# Mutations in a minibinder against 2-C-methyl-D-erythritol 2,4-cyclodiphosphate synthase

Target, the synthase sequence from Methylobacteriaceae: MTTYLTRLGTGFDVHAFTEGDHVWLGGIRIPADRGVLAHSDGDVALHALTDALLGAIADGDIGTHFPPSDEQWRGASSDRFLAHACDLVRARGGKIDHLDITVLAEAPRIGAHREAIRARIAEIANVPLTSVSIKATTTEKLGFVGRAEGLAAQAAATVRLPEIDLATADETAERRS

Starting binder, 68 residues: DDEEDKAYSRAIVRVYAARQKFRNGKLSAEEAYEEIRKIIEFMVENGLSEEMVAYVMSLIRDLEKELQ

Predicted complex (target, then binder):
């Protein structure tokens, strides 16, 4: 019988708006009167979620794993980043329990797209639809979100890791120090 | 508009649902092809923009690669 310990990670990402005709959000393409300024597709929701998963396994952040200098990841879409983070959780014998995302944006409106985003994230992460929640809020015209300068996302991920994996990782870290 | 956005989202959901059911053995390839046909009819009936149709068709093409 494997004993699992619950781990929590969080992530936060921000991107500025720019000229364009669509926004990638939660892994789907949403037509819009603007784009997002980024080195990737600029998907703040997937980026925040990727950081949350990496945080839950204490394995750095998106910049550590997907630097633009690495040809494998240069130009890669954000769904590949999220998929890889999920693979890292599972490579440790872990299980992904719940993914919760909050998007802070005046635009685009995501209400109509909530179910498509949940479906896409569930597919990428290979989790049940009921394990993915997405919410949106404006900031009441306050700050950079309220001035429509950009958008942000917060994410939380809960995973379970085997107790043995956590003990082994601690032993390895002690030897290196 | 809001109704167009809802139809777009629904089409996307249907593609991913069909893909998941096929991967889980709950939908045959023939049943998945029939669902694809219905999704295309749904998009036409709801007057989705060329841009929206093009994106959903790209998702459909990815699904078709899995079905063969």
């Amino acid at each position: 019988m494997t004993t699992y310990l619950t781990r929590l990670g969080t992530g936060f990402d921000v991107h500025a708006f720019t000229e364009g005709d669509h926004v990638w959000l939660g892994g789907i393409r949403i037509p819009a009167d603007r784009g997002v300024l980024a080195h990737s597709d600029g998907d703040v929701a997937l980026h925040a979620l990727t950081d949350a998963l990496l945080g839950a396994i204490a394995d750095g952040d998106i910049g550590t794993h997907f630097p633009p200098s690495d040809e494998q990841w240069r130009g890669a879409s954000s769904d590949r980043f999220l998929a890889h983070a999920c693979d890292l959780v599972r490579a440790r014998g872990g299980k992904i329990d719940h993914l919760d995302i909050t998007v802070l944006a005046e635009a685009p409106r995501i209400g109509a797209h909530r179910e498509a985003i949940r479906a896409r994230i569930a597919e990428i992460a290979n989790v049940p639809l009921t394990s993915v929640s997405i919410k949106a809020t404006t900031t009441e015209k306050l700050g950079f979100v309220g001035r429509a300068e950009g958008l942000a996302a917060q994410a939380a991920a809960t995973v379970r890791l085997p107790e043995i994996d956590l003990a082994t990782a601690d032993e390895t870290a002690e030897r290196r120090s | 508009d809001d109704e167009e956005d809802k139809a777009y989202s629904r089409a996307i959901v249907r593609v991913y649902a069909a893909r998941q059911k096929f991967r889980n053995g709950k939908l045959s390839a023939e049943e998945a092809y029939e669902e694809i046909r219905k999704i295309i009819e749904f998009m036409v009936e709801n007057g989705l923009s060329e841009e929206m149709v093009a994106y959903v068709m790209s998702l459909i093409r990815d699904l078709e690669k899995e079905l063969q």

The target site comprised a helical stretch from Gly111 to Glu123 and a neighboring region of strands and loops that included Asp21, Trp24, Ile28, Arg29 and Pro31. Binder helix 1 lay along the helical stretch and also reached the strands, where helix 3 made its contacts.

All structures and effects on binding were computed, and none was measured. Each step was compared with the baseline, the best design up to that point.

## Ser9Asn

Much weaker binding was computed for Ser9Asn. Binder Ser9 hydrogen-bonded to the backbone of target Ala112. Asparagine kept that bond and added contacts with Ala112, His113 and Ala116, so the penalty may have reflected crowding where the two helices met.

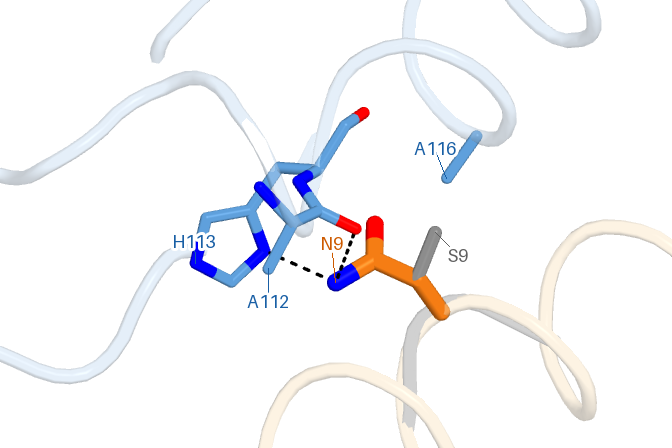
Ser9Asn beside target Ala112, His113 and Ala116, with the old side chain gray, the new one orange and target residues blue. Here and below, any dashes link polar atoms that lie close in one sampled model; a bond that most other predictions lack is treated as absent in the text.

## Glu51Thr

Glu51Thr, in helix 3, had an essentially neutral influence on predicted binding. Glutamate contacted target Pro31 and formed a salt bridge with Arg29, but also sat near the like-charged Asp21. Threonine only grazed Arg29. Losing an attraction and a repulsion together may have canceled out.

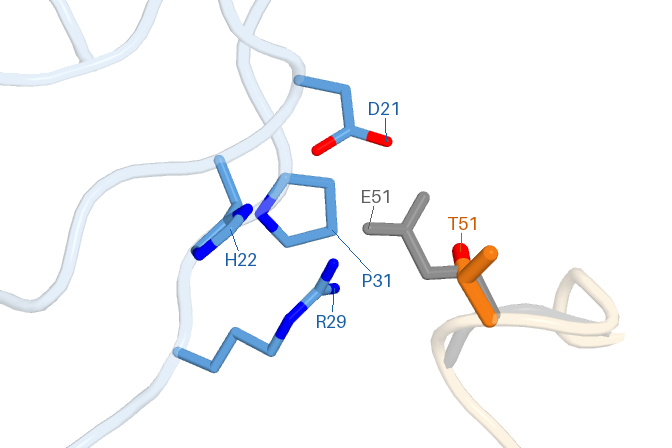
Glu51Thr with target Asp21, Arg29 and Pro31.

## Tyr8Asp

Given Tyr8Asp, the variant was expected to fall far short of the baseline. Tyrosine bridged both parts of the site, hydrogen-bonding to the backbone of target Arg29 and resting against Pro31 and His113. The short, charged aspartate made no lasting contact. Other contacts shifted too, and binder Tyr16 lost its hydrogen bond to target Arg120, suggesting that the ring helped position the whole helix.

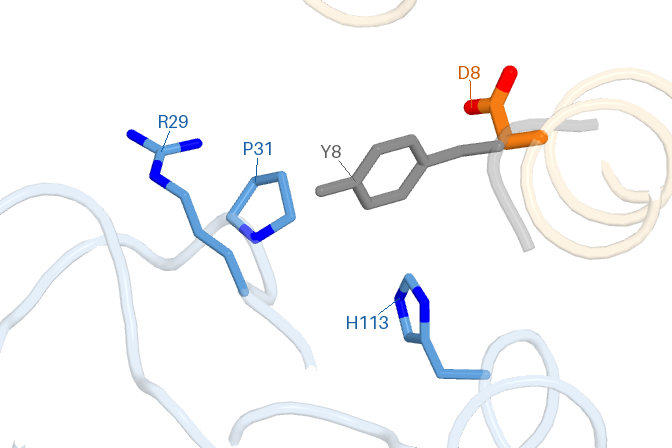
Tyr8Asp with target Arg29, Pro31 and His113.

## Tyr16Ala and Met52Gln

The computed result for Tyr16Ala with Met52Gln was much weaker binding. Tyr16 lay against target Arg120 and Glu123, whereas alanine touched Ala119 and Glu123 and could not hydrogen-bond to Arg120. In helix 3, the polar glutamine gave up methionine's contact with target Pro31. Either loss could have contributed.

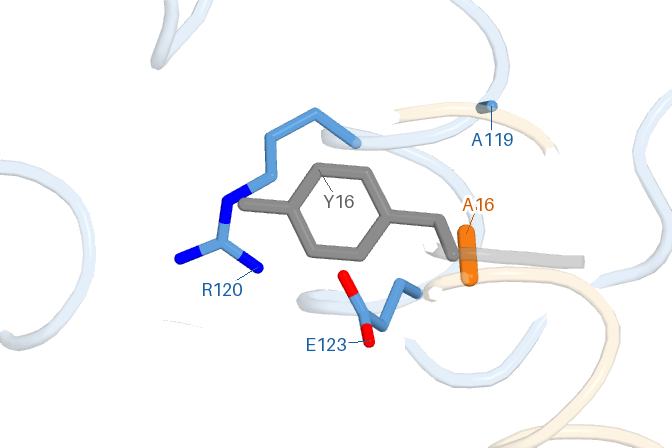
Tyr16Ala with target Ala119, Arg120 and Glu123.

## Lys6Trp and Ser9Trp

Lys6Trp and Ser9Trp together strongly disfavored binding in the model. Lys6 had only brushed target Ala112, while Ser9 had bonded to its backbone. The variant could not be placed reliably on the target. A bulky indole at position 9 fitted the crowding explanation, although the two mutations were not separated.

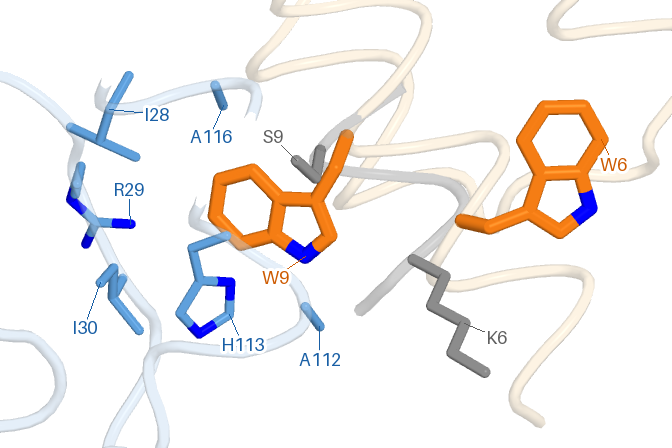
Lys6Trp and Ser9Trp near target Ala112, His113 and Ala116.

## Ile12Tyr and Val13Asn

With Ile12Tyr and Val13Asn, the binder was expected to trail the baseline by a wide margin. Ile12 had sat against target Ile28 and Ala116, and Val13 against Glu115 and Ala116. No dependable bound arrangement emerged. Added bulk at one position, added polarity at the other, or both may have disrupted this largely nonpolar patch.

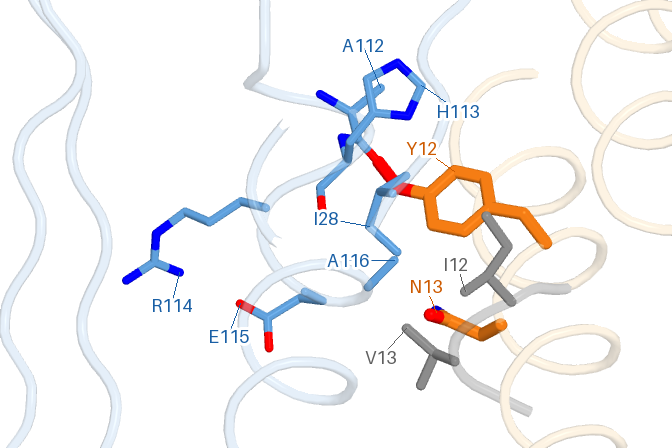
Ile12Tyr and Val13Asn near target Ile28, Glu115 and Ala116.

## Val13Leu

Weaker binding was computed for Val13Leu. Valine fitted against target Glu115 and Ala116, but leucine only skimmed these residues and Ala119. Both side chains are hydrophobic, so the compact shape of valine probably mattered.

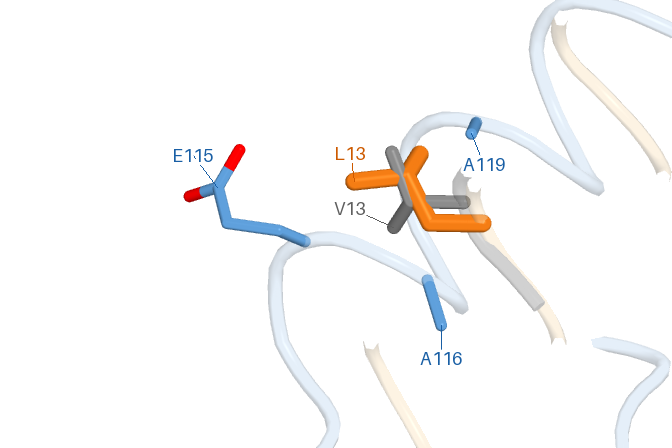
Val13Leu with target Glu115, Ala116 and Ala119.

## Tyr8Asn and Glu51Asp

The pair Tyr8Asn and Glu51Asp was strongly unfavorable to predicted binding. Neither new residue kept steady contact with the target, so the tyrosine's bridge across the site and the glutamate's salt bridge to Arg29 both disappeared. New backbone hydrogen bonds elsewhere did not compensate. The single mutations at these positions pointed to the missing tyrosine as the likelier cause.

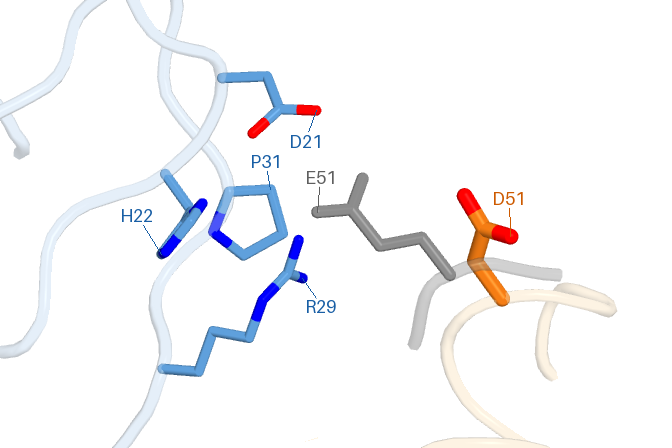
Glu51Asp with target Asp21, Arg29 and Pro31.

## Asp5Glu and Glu51Ser

Given Asp5Glu and Glu51Ser, the variant was expected to roughly equal the baseline. Asp5 rested on target His113, while the longer glutamate made only glancing contact with Ala112 and His113. Serine at 51, like threonine, just reached Arg29. The salt bridge there again appeared dispensable.

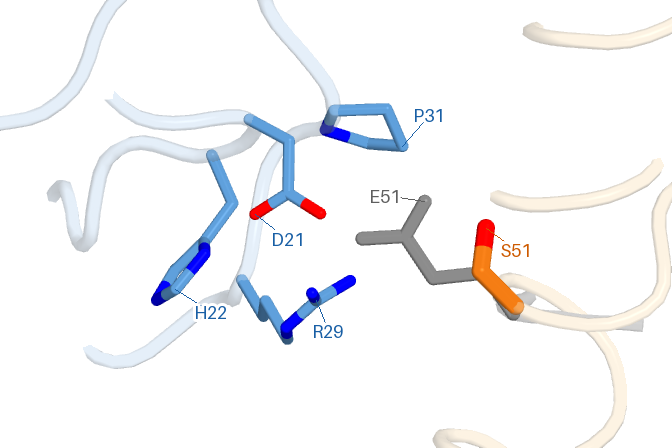
Glu51Ser with target Asp21, Arg29 and Pro31.

## Lys6Tyr and Val44Lys

Tighter binding was computed for Lys6Tyr with Val44Lys, and this variant became the baseline. Tyrosine settled against target Ala112, which lysine had scarcely reached, offering a flat ring to a small nonpolar side chain. Position 44, in helix 2, had no steady target contact before or after. The ring was the more evident explanation, but neither mutation was tested alone.

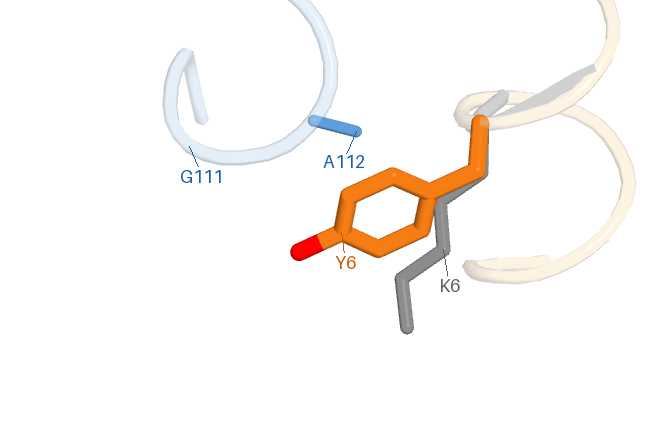
Lys6Tyr with target Gly111 and Ala112.

## Ser9Arg

Ser9Arg sharply disfavored modelled binding. With a long, charged side chain replacing the serine bonded to target Ala112, the binder's placement became uncertain. Asparagine, tryptophan and arginine are all larger than serine, consistent with a lack of room at this position.

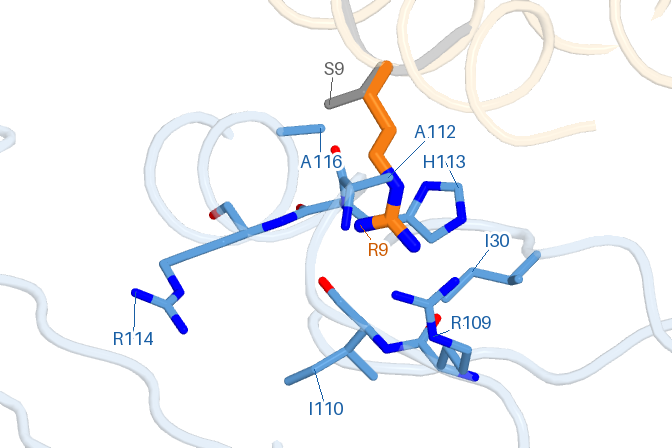
Ser9Arg, overlaid on the earlier design's pose, near target Ala112, His113 and Ala116.

## Arg23Ala

The Arg23Ala variant was expected to bind about as well as the baseline, which was retained. Alanine gave up the salt bridge to target Glu123, while binder Arg19 no longer sat near the like-charged target Arg120. The peripheral bridge may have been worth little, or the two changes may have offset each other.

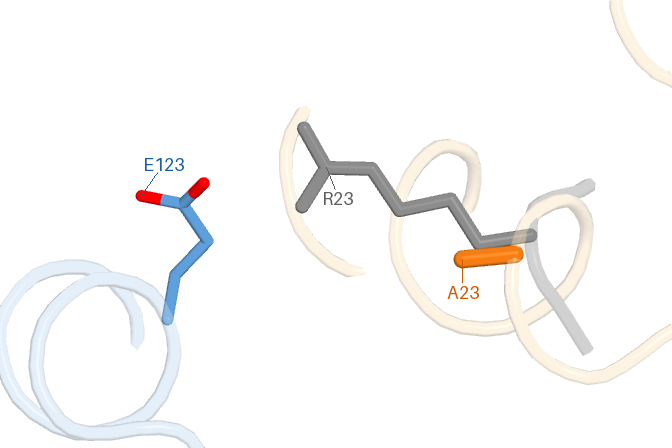
Arg23Ala with target Glu123.

## Val13Ser and Tyr16Asn

Computed binding was far weaker for Val13Ser with Tyr16Asn. Small polar residues replaced the valine against target Glu115 and Ala116 and the tyrosine against Arg120 and Glu123. The model could not dock the variant with confidence, plausibly because too much nonpolar surface had been removed from helix 1.

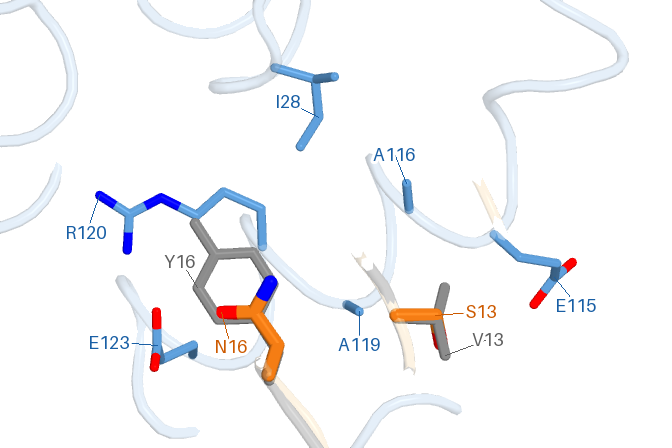
Val13Ser and Tyr16Asn, overlaid on the earlier design's pose, near target Glu115, Ala116, Arg120 and Glu123.

## Tyr16Arg

Tyr16Arg worked heavily against predicted binding. Arginine formed a salt bridge with target Glu123, but placed a positive charge against Arg120, where tyrosine had made a hydrogen bond. Binder Arg23 also lost its own bridge to Glu123. A neutral ring apparently suited this pair of opposite charges better.

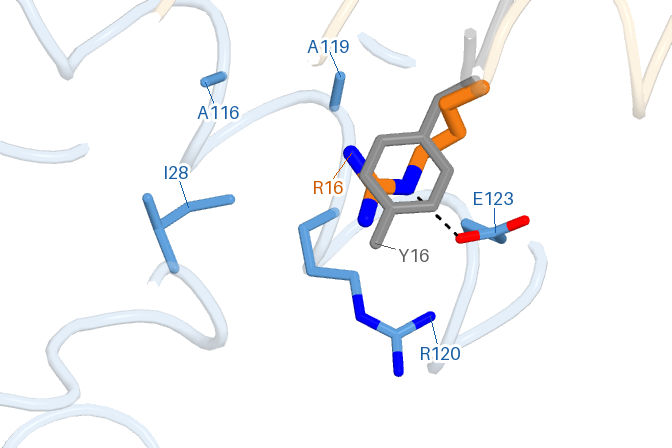
Tyr16Arg with target Ala116, Arg120 and Glu123.

## Arg19Lys

Given Arg19Lys, the variant was expected to surpass the baseline, and it was carried forward. Arginine had formed a salt bridge with target Glu123 while lying close to Arg120. Lysine kept the bridge, lay against Glu123 and no longer approached Arg120. It probably preserved the attraction with less repulsion.

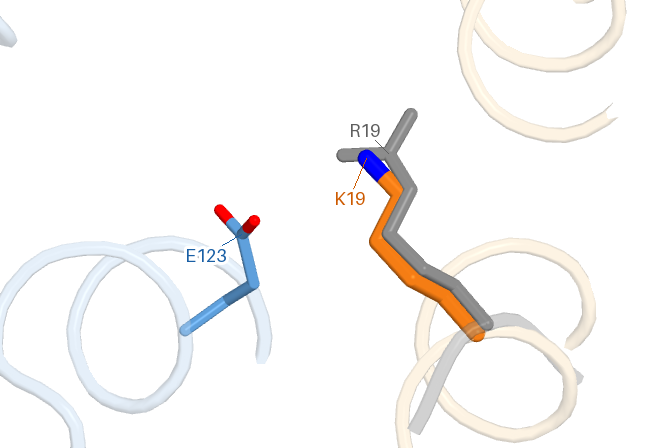
Arg19Lys with target Glu123.

## Asp2Glu

Essentially unaltered binding was computed for Asp2Glu. Aspartate, near the binder's N-terminus, had no stable target contact. Glutamate reached target Arg109 only marginally, apparently too little for the opposite charges to matter.

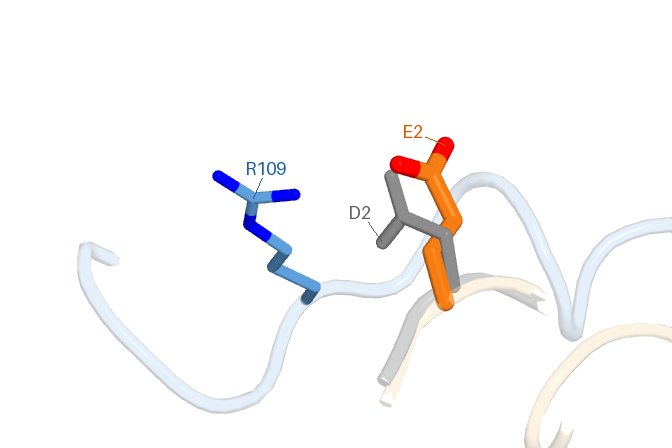
Asp2Glu with target Arg109.

## Gln20Gly

Gln20Gly was about neutral for predicted binding. Neither residue consistently touched the target. Glycine tends to destabilize helices, but no cost was evident in this comparison.

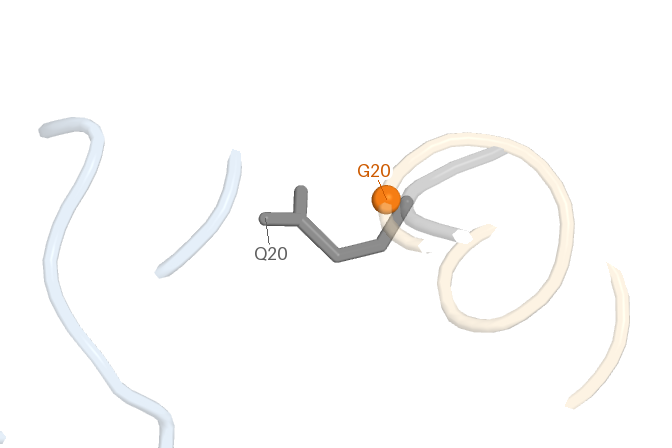
Gln20Gly, with no target residue near enough to be drawn.

## Arg23Lys and Asn24Gln

With Arg23Lys and Asn24Gln, the binder was expected to roughly match the baseline. Lysine did not maintain the salt bridge to target Glu123, and position 24 stayed off the interface. As with alanine, losing the Arg23 bridge made little difference.

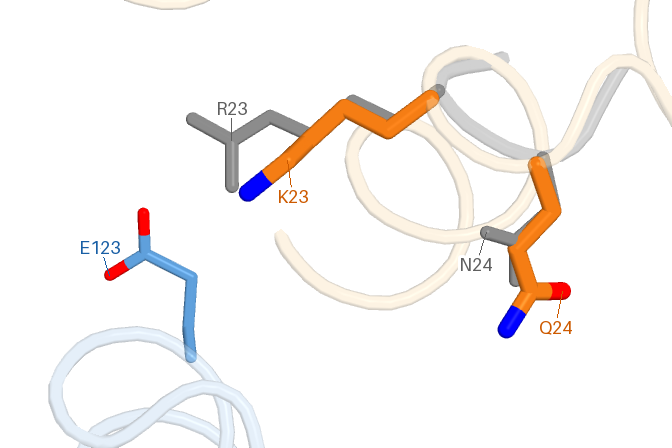
Arg23Lys and Asn24Gln with target Glu123.

## Final design and what the target favors

The best design carried Lys6Tyr, Arg19Lys and Val44Lys. It was predicted to bind far better than the starting binder, with a confidently modelled interface.

Final binder: DDEEDYAYSRAIVRVYAAKQKFRNGKLSAEEAYEEIRKIIEFMKENGLSEEMVAYVMSLIRDLEKELQ

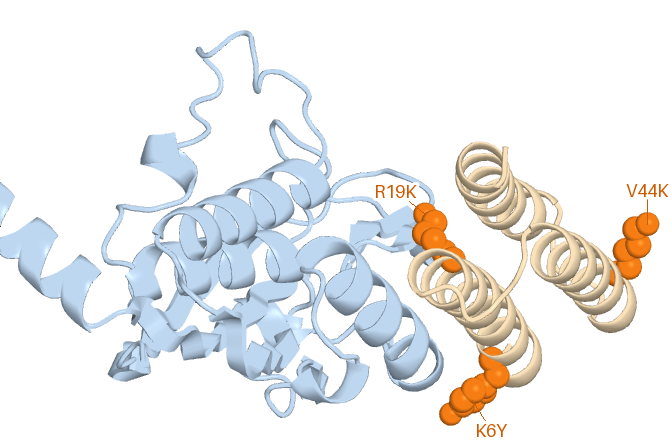
The final complex, with the target pale blue, the binder pale orange and side chains that differ from the start as orange spheres.

The predictions favored a closely fitted helix 1 anchored by two tyrosines. Binder Tyr8 spanned target Arg29, Pro31 and His113, and Tyr16 met Arg120 and Glu123. Between them, position 9 favored a small serine bonded to the Ala112 backbone, and position 13 favored valine over leucine. Ile12 supplied nonpolar contact with target Ile28 and Ala116, though it was changed only in a pair.

Toward the edges, the predictions favored lysine at binder position 19 and, less certainly, tyrosine at 6. The salt bridges from Arg23 and Glu51 were dispensable. Met52 and Tyr55 covered the target's strands, but their individual contributions were not isolated.

The changes to avoid, according to the predictions, were enlarging position 9, replacing either anchoring tyrosine with a small or charged residue, and placing a positive charge close to target Arg120.